Q: A phenylalanine on a helix, flanked by isoleucine and aspartate, marks this site on uL23, a protein of the bacterial large ribosomal subunit. The binder is a nanobody, and both chains are numbered sequentially.

Target: MKDPRDIIIAPHISERSMMDMEEKGWYTFKVALKSNKTEIKSAIEEIFDVAVEKVTTNRMPGKKRRMGHTQGRTPKWKKARVKLAEGDRIEIFEGV

Starting nanobody: QVQLVESGGGSVQAGGSLRLSCVASGDTSRIWIAGWFRQAPGKEREGVAALDLDEGSSYYADSVKGRFTVSLDNAKNTVYLQMNSLKPEDTALYYCAAVGLRPGRSGRPKYGDYWGQGTQVTVSA

Modelled complex:
């Protein structure tokens, strides 16, 4: 089993992800590009001691950046949305 | 392990300014979010400001929006809270906090947090 630190990079916080958490119990994370849903589920369950009901993923392009007269991109990343089993929750956002 | 040390608290008159500092030491590579909390006597601890260390986005409690600014100096591993237009209701013990991954009992990574001991801010009318 891969180390969960290698799979879950950071929570992805935005106004949209906060609304999904409050209304539907979905949490959003930045994950390793080469991770799959099974690995993501297992990592979240181990890191947070929760049961994961569903995982969806999307690949995200890097953001365009301007540096003087040149343009570059931040690295590509994978976005994971996870739905927890009823009764389980992750408290990251409640501390912010 | 990560250690957080706050400084910069003190007493100030309403309308004044203070800048809090939070110096992080240790392995900060697994910290996701750093921020500031406060607790006034007889009240529950509340979030004040937070900084997403991956994307650089900042978030604020409604009661401090427009008056407080959170920022990071990566070279010094220091998170700041600039507090302007201070009000008596801002009086509280202010804590620096960080969340991310830390080694669990077996050494496998677990979600966890780190807290400083707090620095007092007192705003007189």
């Amino acid at each position: 089993m891969k180390d969960p630190r290698d799979i879950i990079i950071a929570p992805h916080i935005s106004e949209r992800s906060m609304m999904d958490m409050e209304e539907k119990g979905w949490y959003t994370f930045k994950v390793a590009l080469k991770s799959n849903k099974t690995e993501i589920k297992s990592a979240i369950e181990e890191i947070f001691d929760v049961a994961v009901e569903k995982v969806t993923t999307n690949r995200m392009p890097g953001k365009k950046r301007r540096m003087g007269h040149t343009q570059g991109r931040t690295p590509k990343w994978k976005k994971a949305r996870v739905k927890l089993a009823e009764g389980d929750r992750i408290e990251i956002f409640e501390g912010v | 392990q990560v250690q957080l040390v706050e400084s910069g608290g003190g007493s100030v008159q309403a309308g004044g300014s203070l800048r809090l500092s939070c110096v992080a030491s240790g392995d900060t590579s697994r910290i996701w979010i750093a921020g500031w909390f406060r607790q006034a006597p007889g009240k529950e601890r509340e979030g004040v400001a937070a900084l997403d260390l991956d994307e650089g986005s900042s978030y604020y409690a409604d009661s401090v929006k427009g008056r407080f600014t959170v920022s990071l100096d990566n070279a010094k591993n220091t998170v700041y809270l600039q507090m302007n237009s201070l009000k008596p209701e801002d009086t509280a013990l202010y804590y620096c906090a960080a969340v991310g991954l830390r080694p669990g009992r077996s050494g496998r990574p677990k979600y966890g947090d780190y807290w400083g001991q707090g620095t007092q801010v007192t705003v007189s009318a």

What kind of evidence is there?

A: All structures and outcomes come from a prediction model, so real binding may differ.

Q: What does P109V do? The binder's P109, in CDR3, rests against the target's P4 and R5.

A: It ranks worse than the starting design, which remains the current lead. The model cannot place this variant reliably. Proline restricts the backbone, so it may help shape the loop.

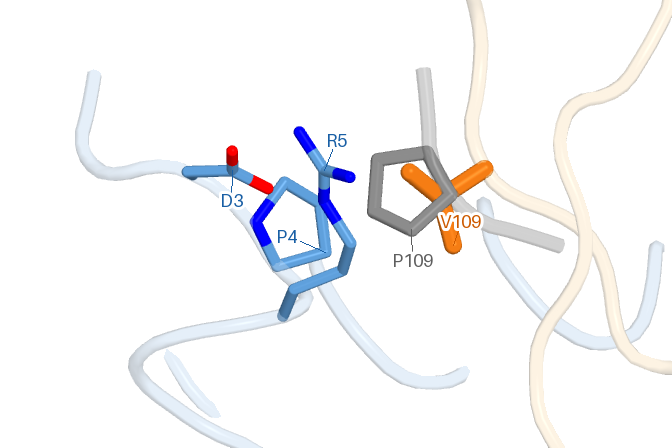
P109V beside target P4 and R5, with the old side chain gray, the new one orange and the target blue. Only one of the repeated predictions is pictured each time, with dashes for its possible hydrogen bonds; only those that persist from model to model count as bonds in the text.

Q: In CDR1, W32 lies against target I9, A10, P11 and F48 and hydrogen-bonds to I9's backbone. What about W32L?

A: The swap is predicted to impair binding greatly, and no dependable pose emerges. Leucine is hydrophobic, but probably misses tryptophan's broad ring and hydrogen-bond donor.

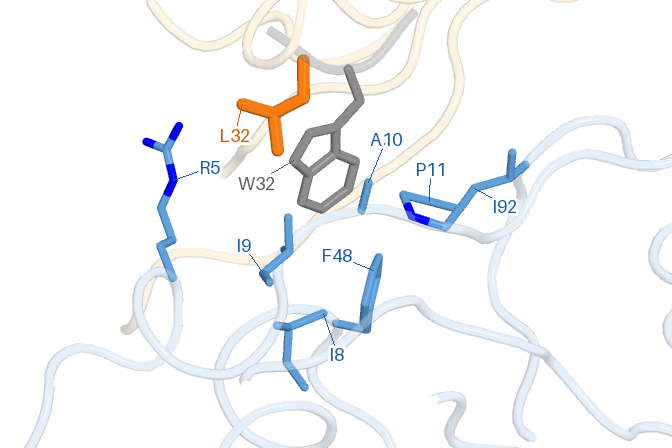
W32L near target I9, A10, P11 and F48.

Q: And Y59D with Y111P? In CDR2, Y59 contacts target I13 and hydrogen-bonds to its backbone. In CDR3, Y111 covers target I47, F48 and I92 and makes a backbone-to-backbone hydrogen bond with I47.

A: This design ranks far worse, with its placement uncertain. Both rings disappear, and proline has no backbone NH to donate, but either swap could be responsible.

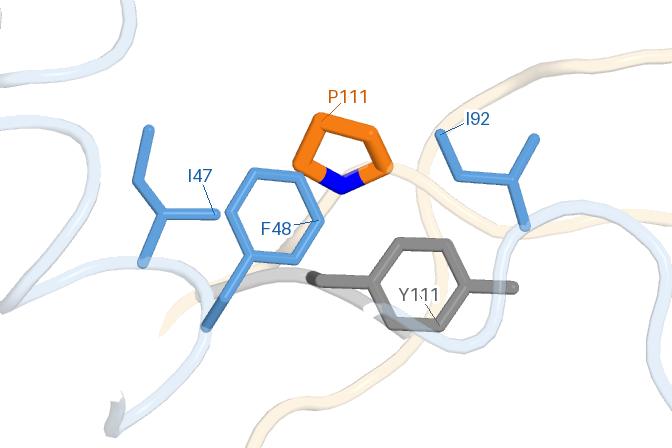
Y111P near target I47, F48 and I92.

Q: How does P109R fare, replacing the proline beside target P4 and R5?

A: It ranks far worse and has no trustworthy pose. Arginine may loosen the loop while bringing positive charge near the target's R5.

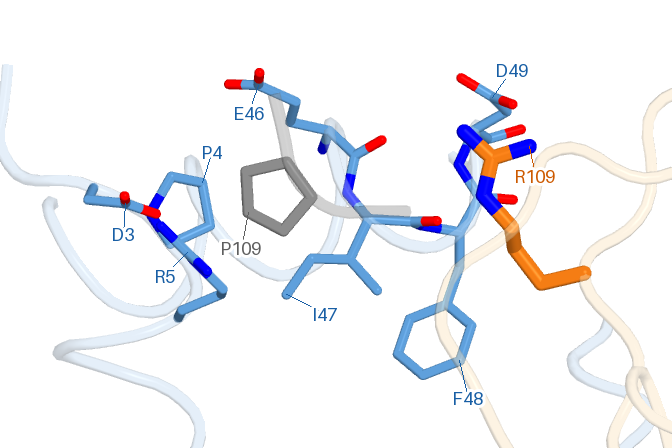
P109R overlaid on the earlier pose, near target P4 and R5.

Q: The binder's D113, in CDR3, has no consistent target contact. What follows from D113H?

A: It is predicted to improve binding and becomes the current lead. H113 only grazes target E91. Removing a negative charge near that glutamate may matter more than the contact itself.

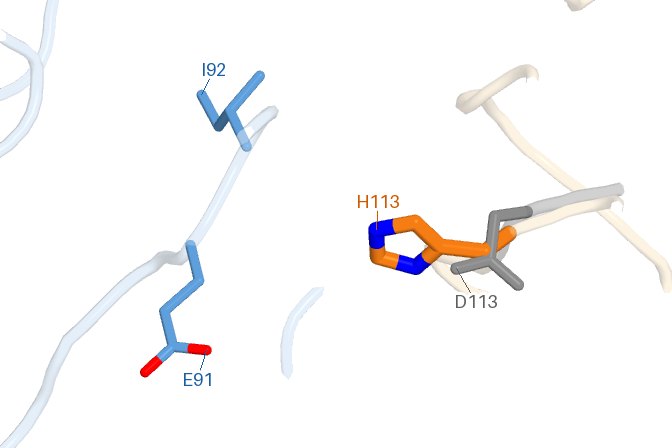
D113H near target E91 and I92.

Q: In this lead, W32 touches target I8, A10, P11 and F48 and still bonds to I9's backbone. What of W32K?

A: It ranks far worse, and the model finds no convincing arrangement. A flexible, charged lysine probably suits this nonpolar patch poorly.

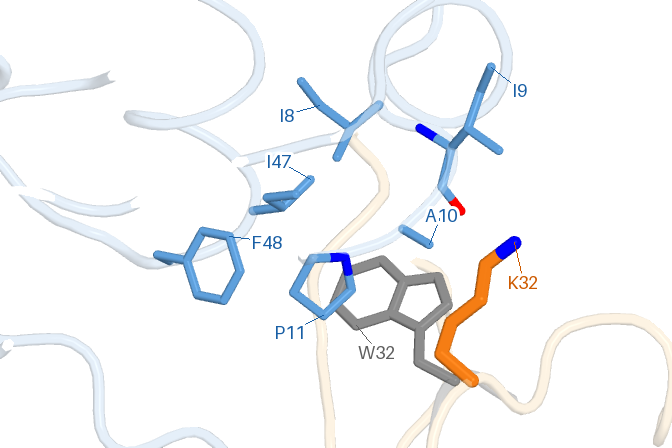
W32K overlaid on the earlier pose, near target I8, I9, P11 and F48.

Q: What about L101Y with H113I? The binder's L101, in CDR3, leans on target R5 and I47, while H113 skims E91.

A: The pair is predicted to impair binding severely, leaving the pose unresolved. Tyrosine may crowd leucine's space, though the loss of histidine could also contribute.

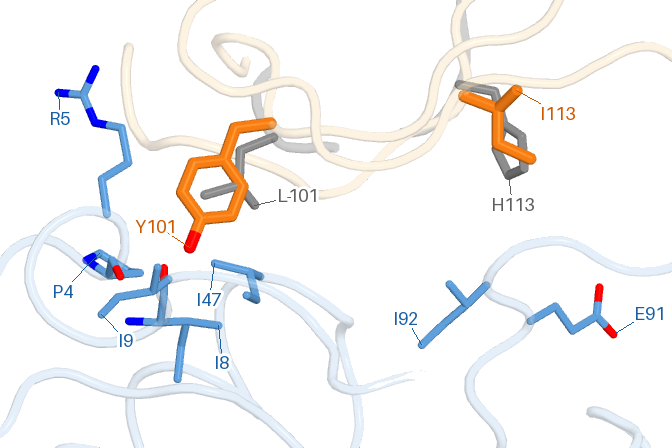
L101Y and H113I overlaid on the earlier pose, near target R5, I47 and E91.

Q: In CDR2, D52 lightly touches target P11 and I13. How does D52G compare?

A: It ranks worse than the current lead. G52 just brushes I13, and the binder's Y59 stops packing against that residue, although H113 gains a hydrogen bond to E91's backbone. Glycine may make CDR2 too flexible.

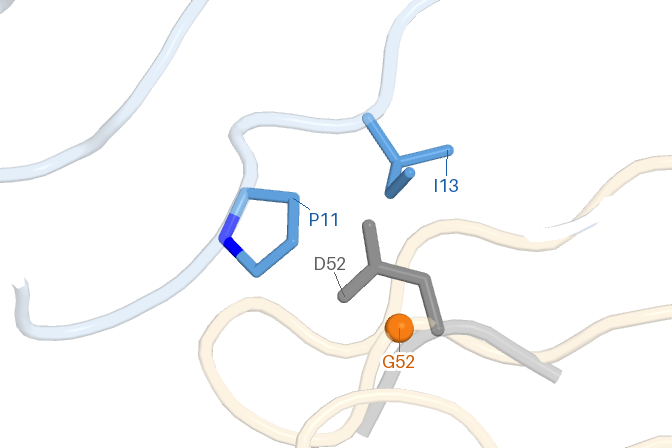
D52G near target P11 and I13.

Q: Take W32F with K110Y. W32 spans the target's I8 to P11 stretch and F48. In CDR3, K110 forms a salt bridge with target D49 and a hydrogen bond to E46's backbone.

A: Together they are predicted to impair binding, and the nanobody shifts. F32 retains A10 and P11 but loses I8, F48 and the bond to I9. Y110 gives up lysine's links and hardly reaches target R5. The binder's D52 gains hydrogen bonds to target H12 and I13, while its R30 leaves R5 and its I33 trades F93 for P11. Lost anchoring at either swapped position could explain the result.

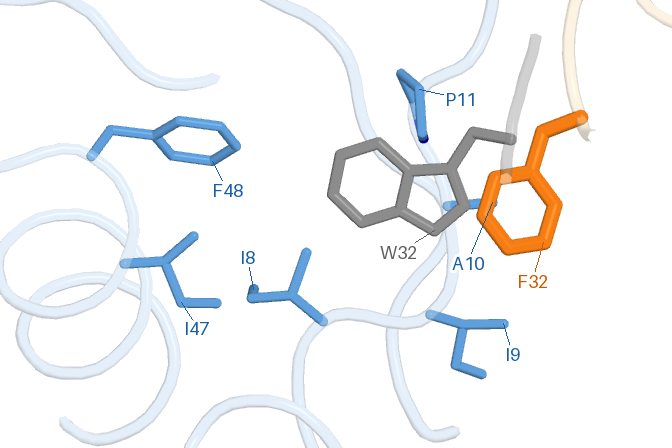
W32F near target I9, A10, P11 and F48.

Q: And Y111R? Here Y111 lies against target I47, F48, E91 and I92, hydrogen-bonding to the backbones of I47, E91 and I92.

A: The design ranks far worse, without a reliable pose. Despite the nearby glutamate, this surface is largely hydrophobic and probably accommodates a charged group badly.

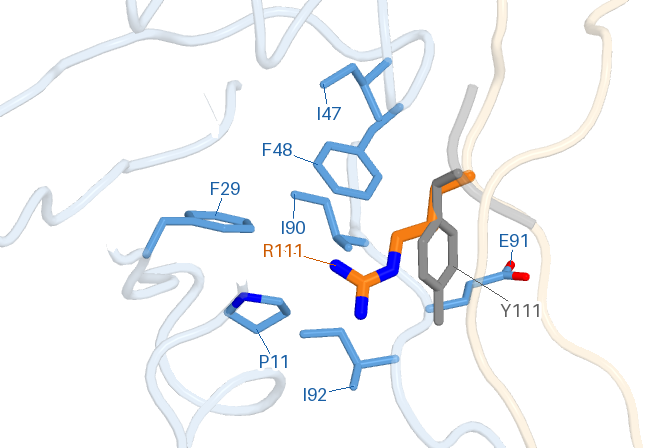
Y111R near target I47, F48, E91 and I92.

Q: What does L101P do to the leucine's seat against target R5 and I47?

A: It is predicted to impair binding sharply, and the placement is unclear. Proline has less reach and may distort CDR3.

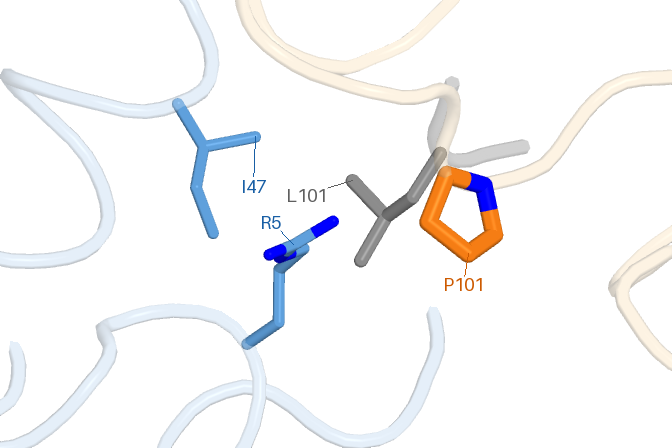
L101P near target R5 and I47.

Q: In CDR1, I33 contacts target I13 and F93, while L101 meets R5 and I47. What about I33E with L101E?

A: This ranks far worse, with no settled pose. Glutamate might pair with R5, but both swaps put charge against hydrophobic neighbours. Their separate costs are unknown.

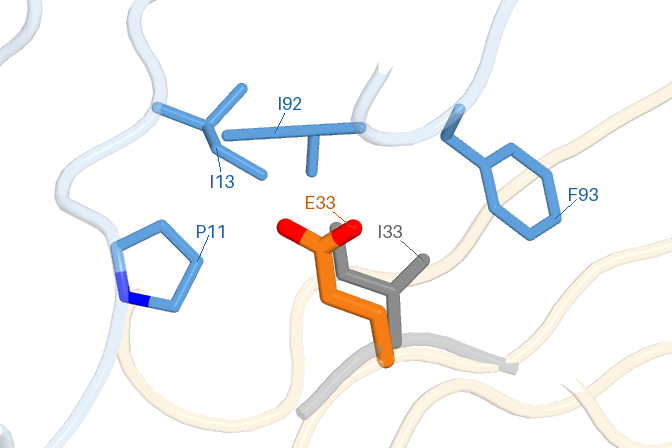
I33E overlaid on the earlier pose, near target I13 and F93.

Q: And I33S alone, beside the same I13 and F93?

A: It too ranks far worse and cannot be placed with confidence. Serine is uncharged, which suggests that losing hydrophobic bulk here is damaging enough.

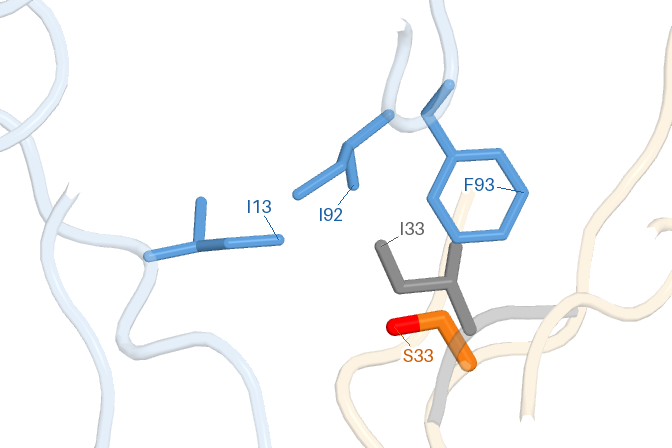
I33S near target I13 and F93.

Q: How about A50V with Y111M? In CDR2, A50 touches target F93, and Y111 sits across I47, F48, E91 and I92.

A: The ranking is about level, so the current lead stays. V50 still meets F93. M111 keeps the backbone bond with I47 and packs against F48 and I90, while H113 gains a bond to E91's backbone. Methionine seems a workable hydrophobic substitute, although the swaps could offset each other.

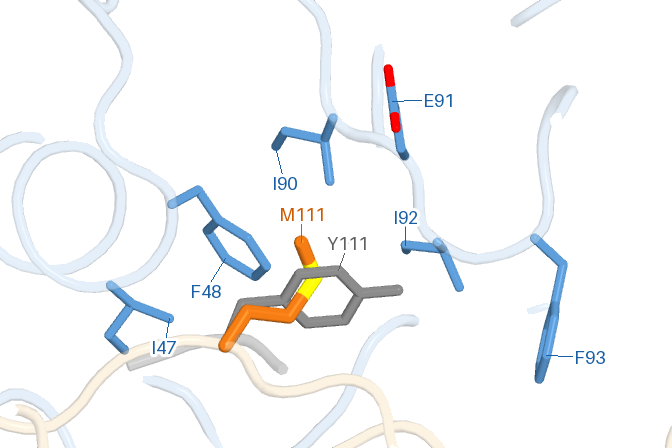
Y111M near target I47, F48 and I90.

Q: In CDR1, R30 presses against the target's R5, bringing like charges together, and D52 grazes P11 and I13. What comes of R30Y with D52L?

A: The pair is predicted to improve binding greatly and becomes the current lead. Y30 still lies against R5, and L52 touches P11 and I13 only faintly. The binder's A97 gains contact with target F93, while I33 loses I13. Relieving repulsion at R5 is a plausible reason, as is removing charge beside nonpolar residues, but neither swap can be credited alone.

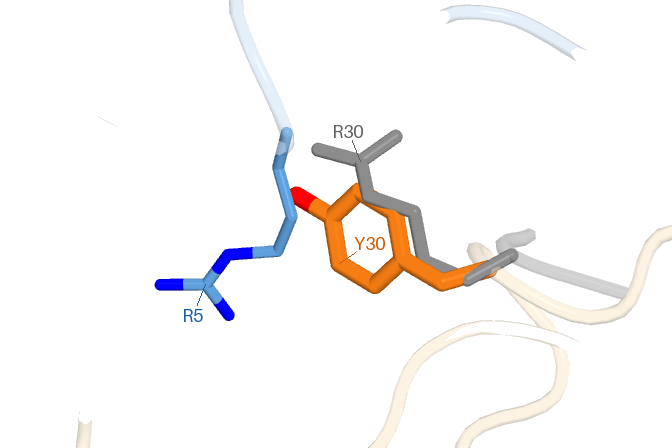
R30Y beside target R5.

Q: What does P109V do in this lead, where the proline still rests on target P4 and R5?

A: It ranks worse. V109 keeps both contacts and adds a hydrogen bond from its backbone to target E46, but the binder's R108 loses its bond to K2's backbone. Again, proline's value may lie in shaping the loop.

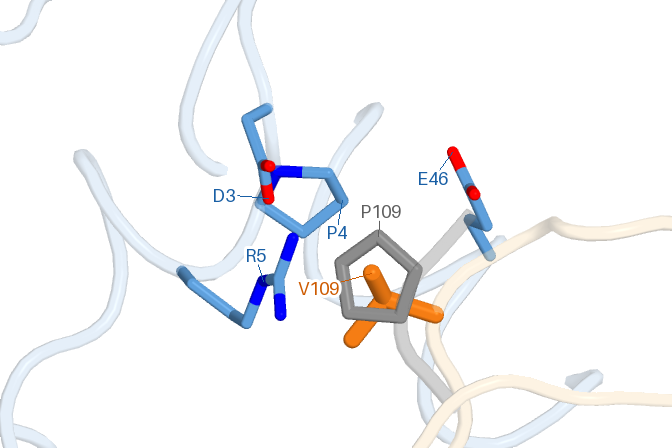
P109V near target P4, R5 and E46.

Q: Which design is best overall?

A: The one carrying R30Y, D52L and D113H. It ranks far better than the start, with moderate confidence in its modelled interface.

Final nanobody: QVQLVESGGGSVQAGGSLRLSCVASGDTSYIWIAGWFRQAPGKEREGVAALLLDEGSSYYADSVKGRFTVSLDNAKNTVYLQMNSLKPEDTALYYCAAVGLRPGRSGRPKYGHYWGQGTQVTVSA

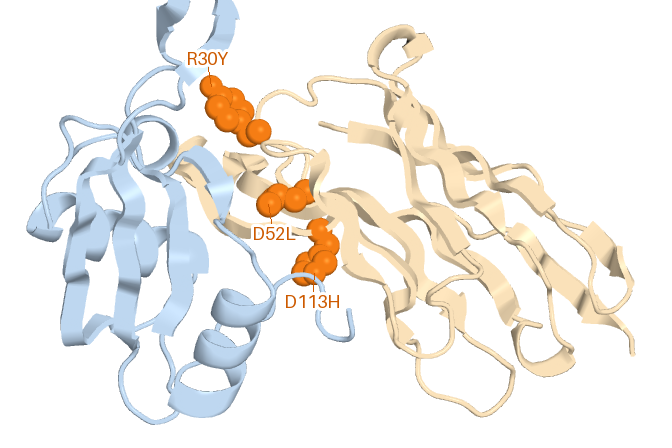
The final complex, with the target pale blue, the binder pale orange and the changed side chains as orange spheres.

Q: What does this target want from a binder?

A: The predictions favor a hydrophobic centre with polar anchors around it. The binder's W32 supplies a broad ring over the target's I8 to P11 stretch and F48, plus a hydrogen bond to I9. I33 joins F37, A50, A97 and V99 around target F93. L101 fits against R5 and I47, and P109 against P4 and R5. Position 111 suits tyrosine, or possibly methionine, with its backbone bonded to I47.

At the rim, the binder's D54, R108 and K110 form salt bridges with target K30, E46 and D49 respectively, while E55 and Y59 hydrogen-bond to H12 and I13. Tyrosine at 30 with leucine at 52 is favored, as is histidine at 113.

The predictions argue against replacing W32 or P109, putting charge at 32 or 111, shrinking I33 to serine, or using glycine at 52 or proline at 101. Positive charge facing the target's R5 also looks best avoided.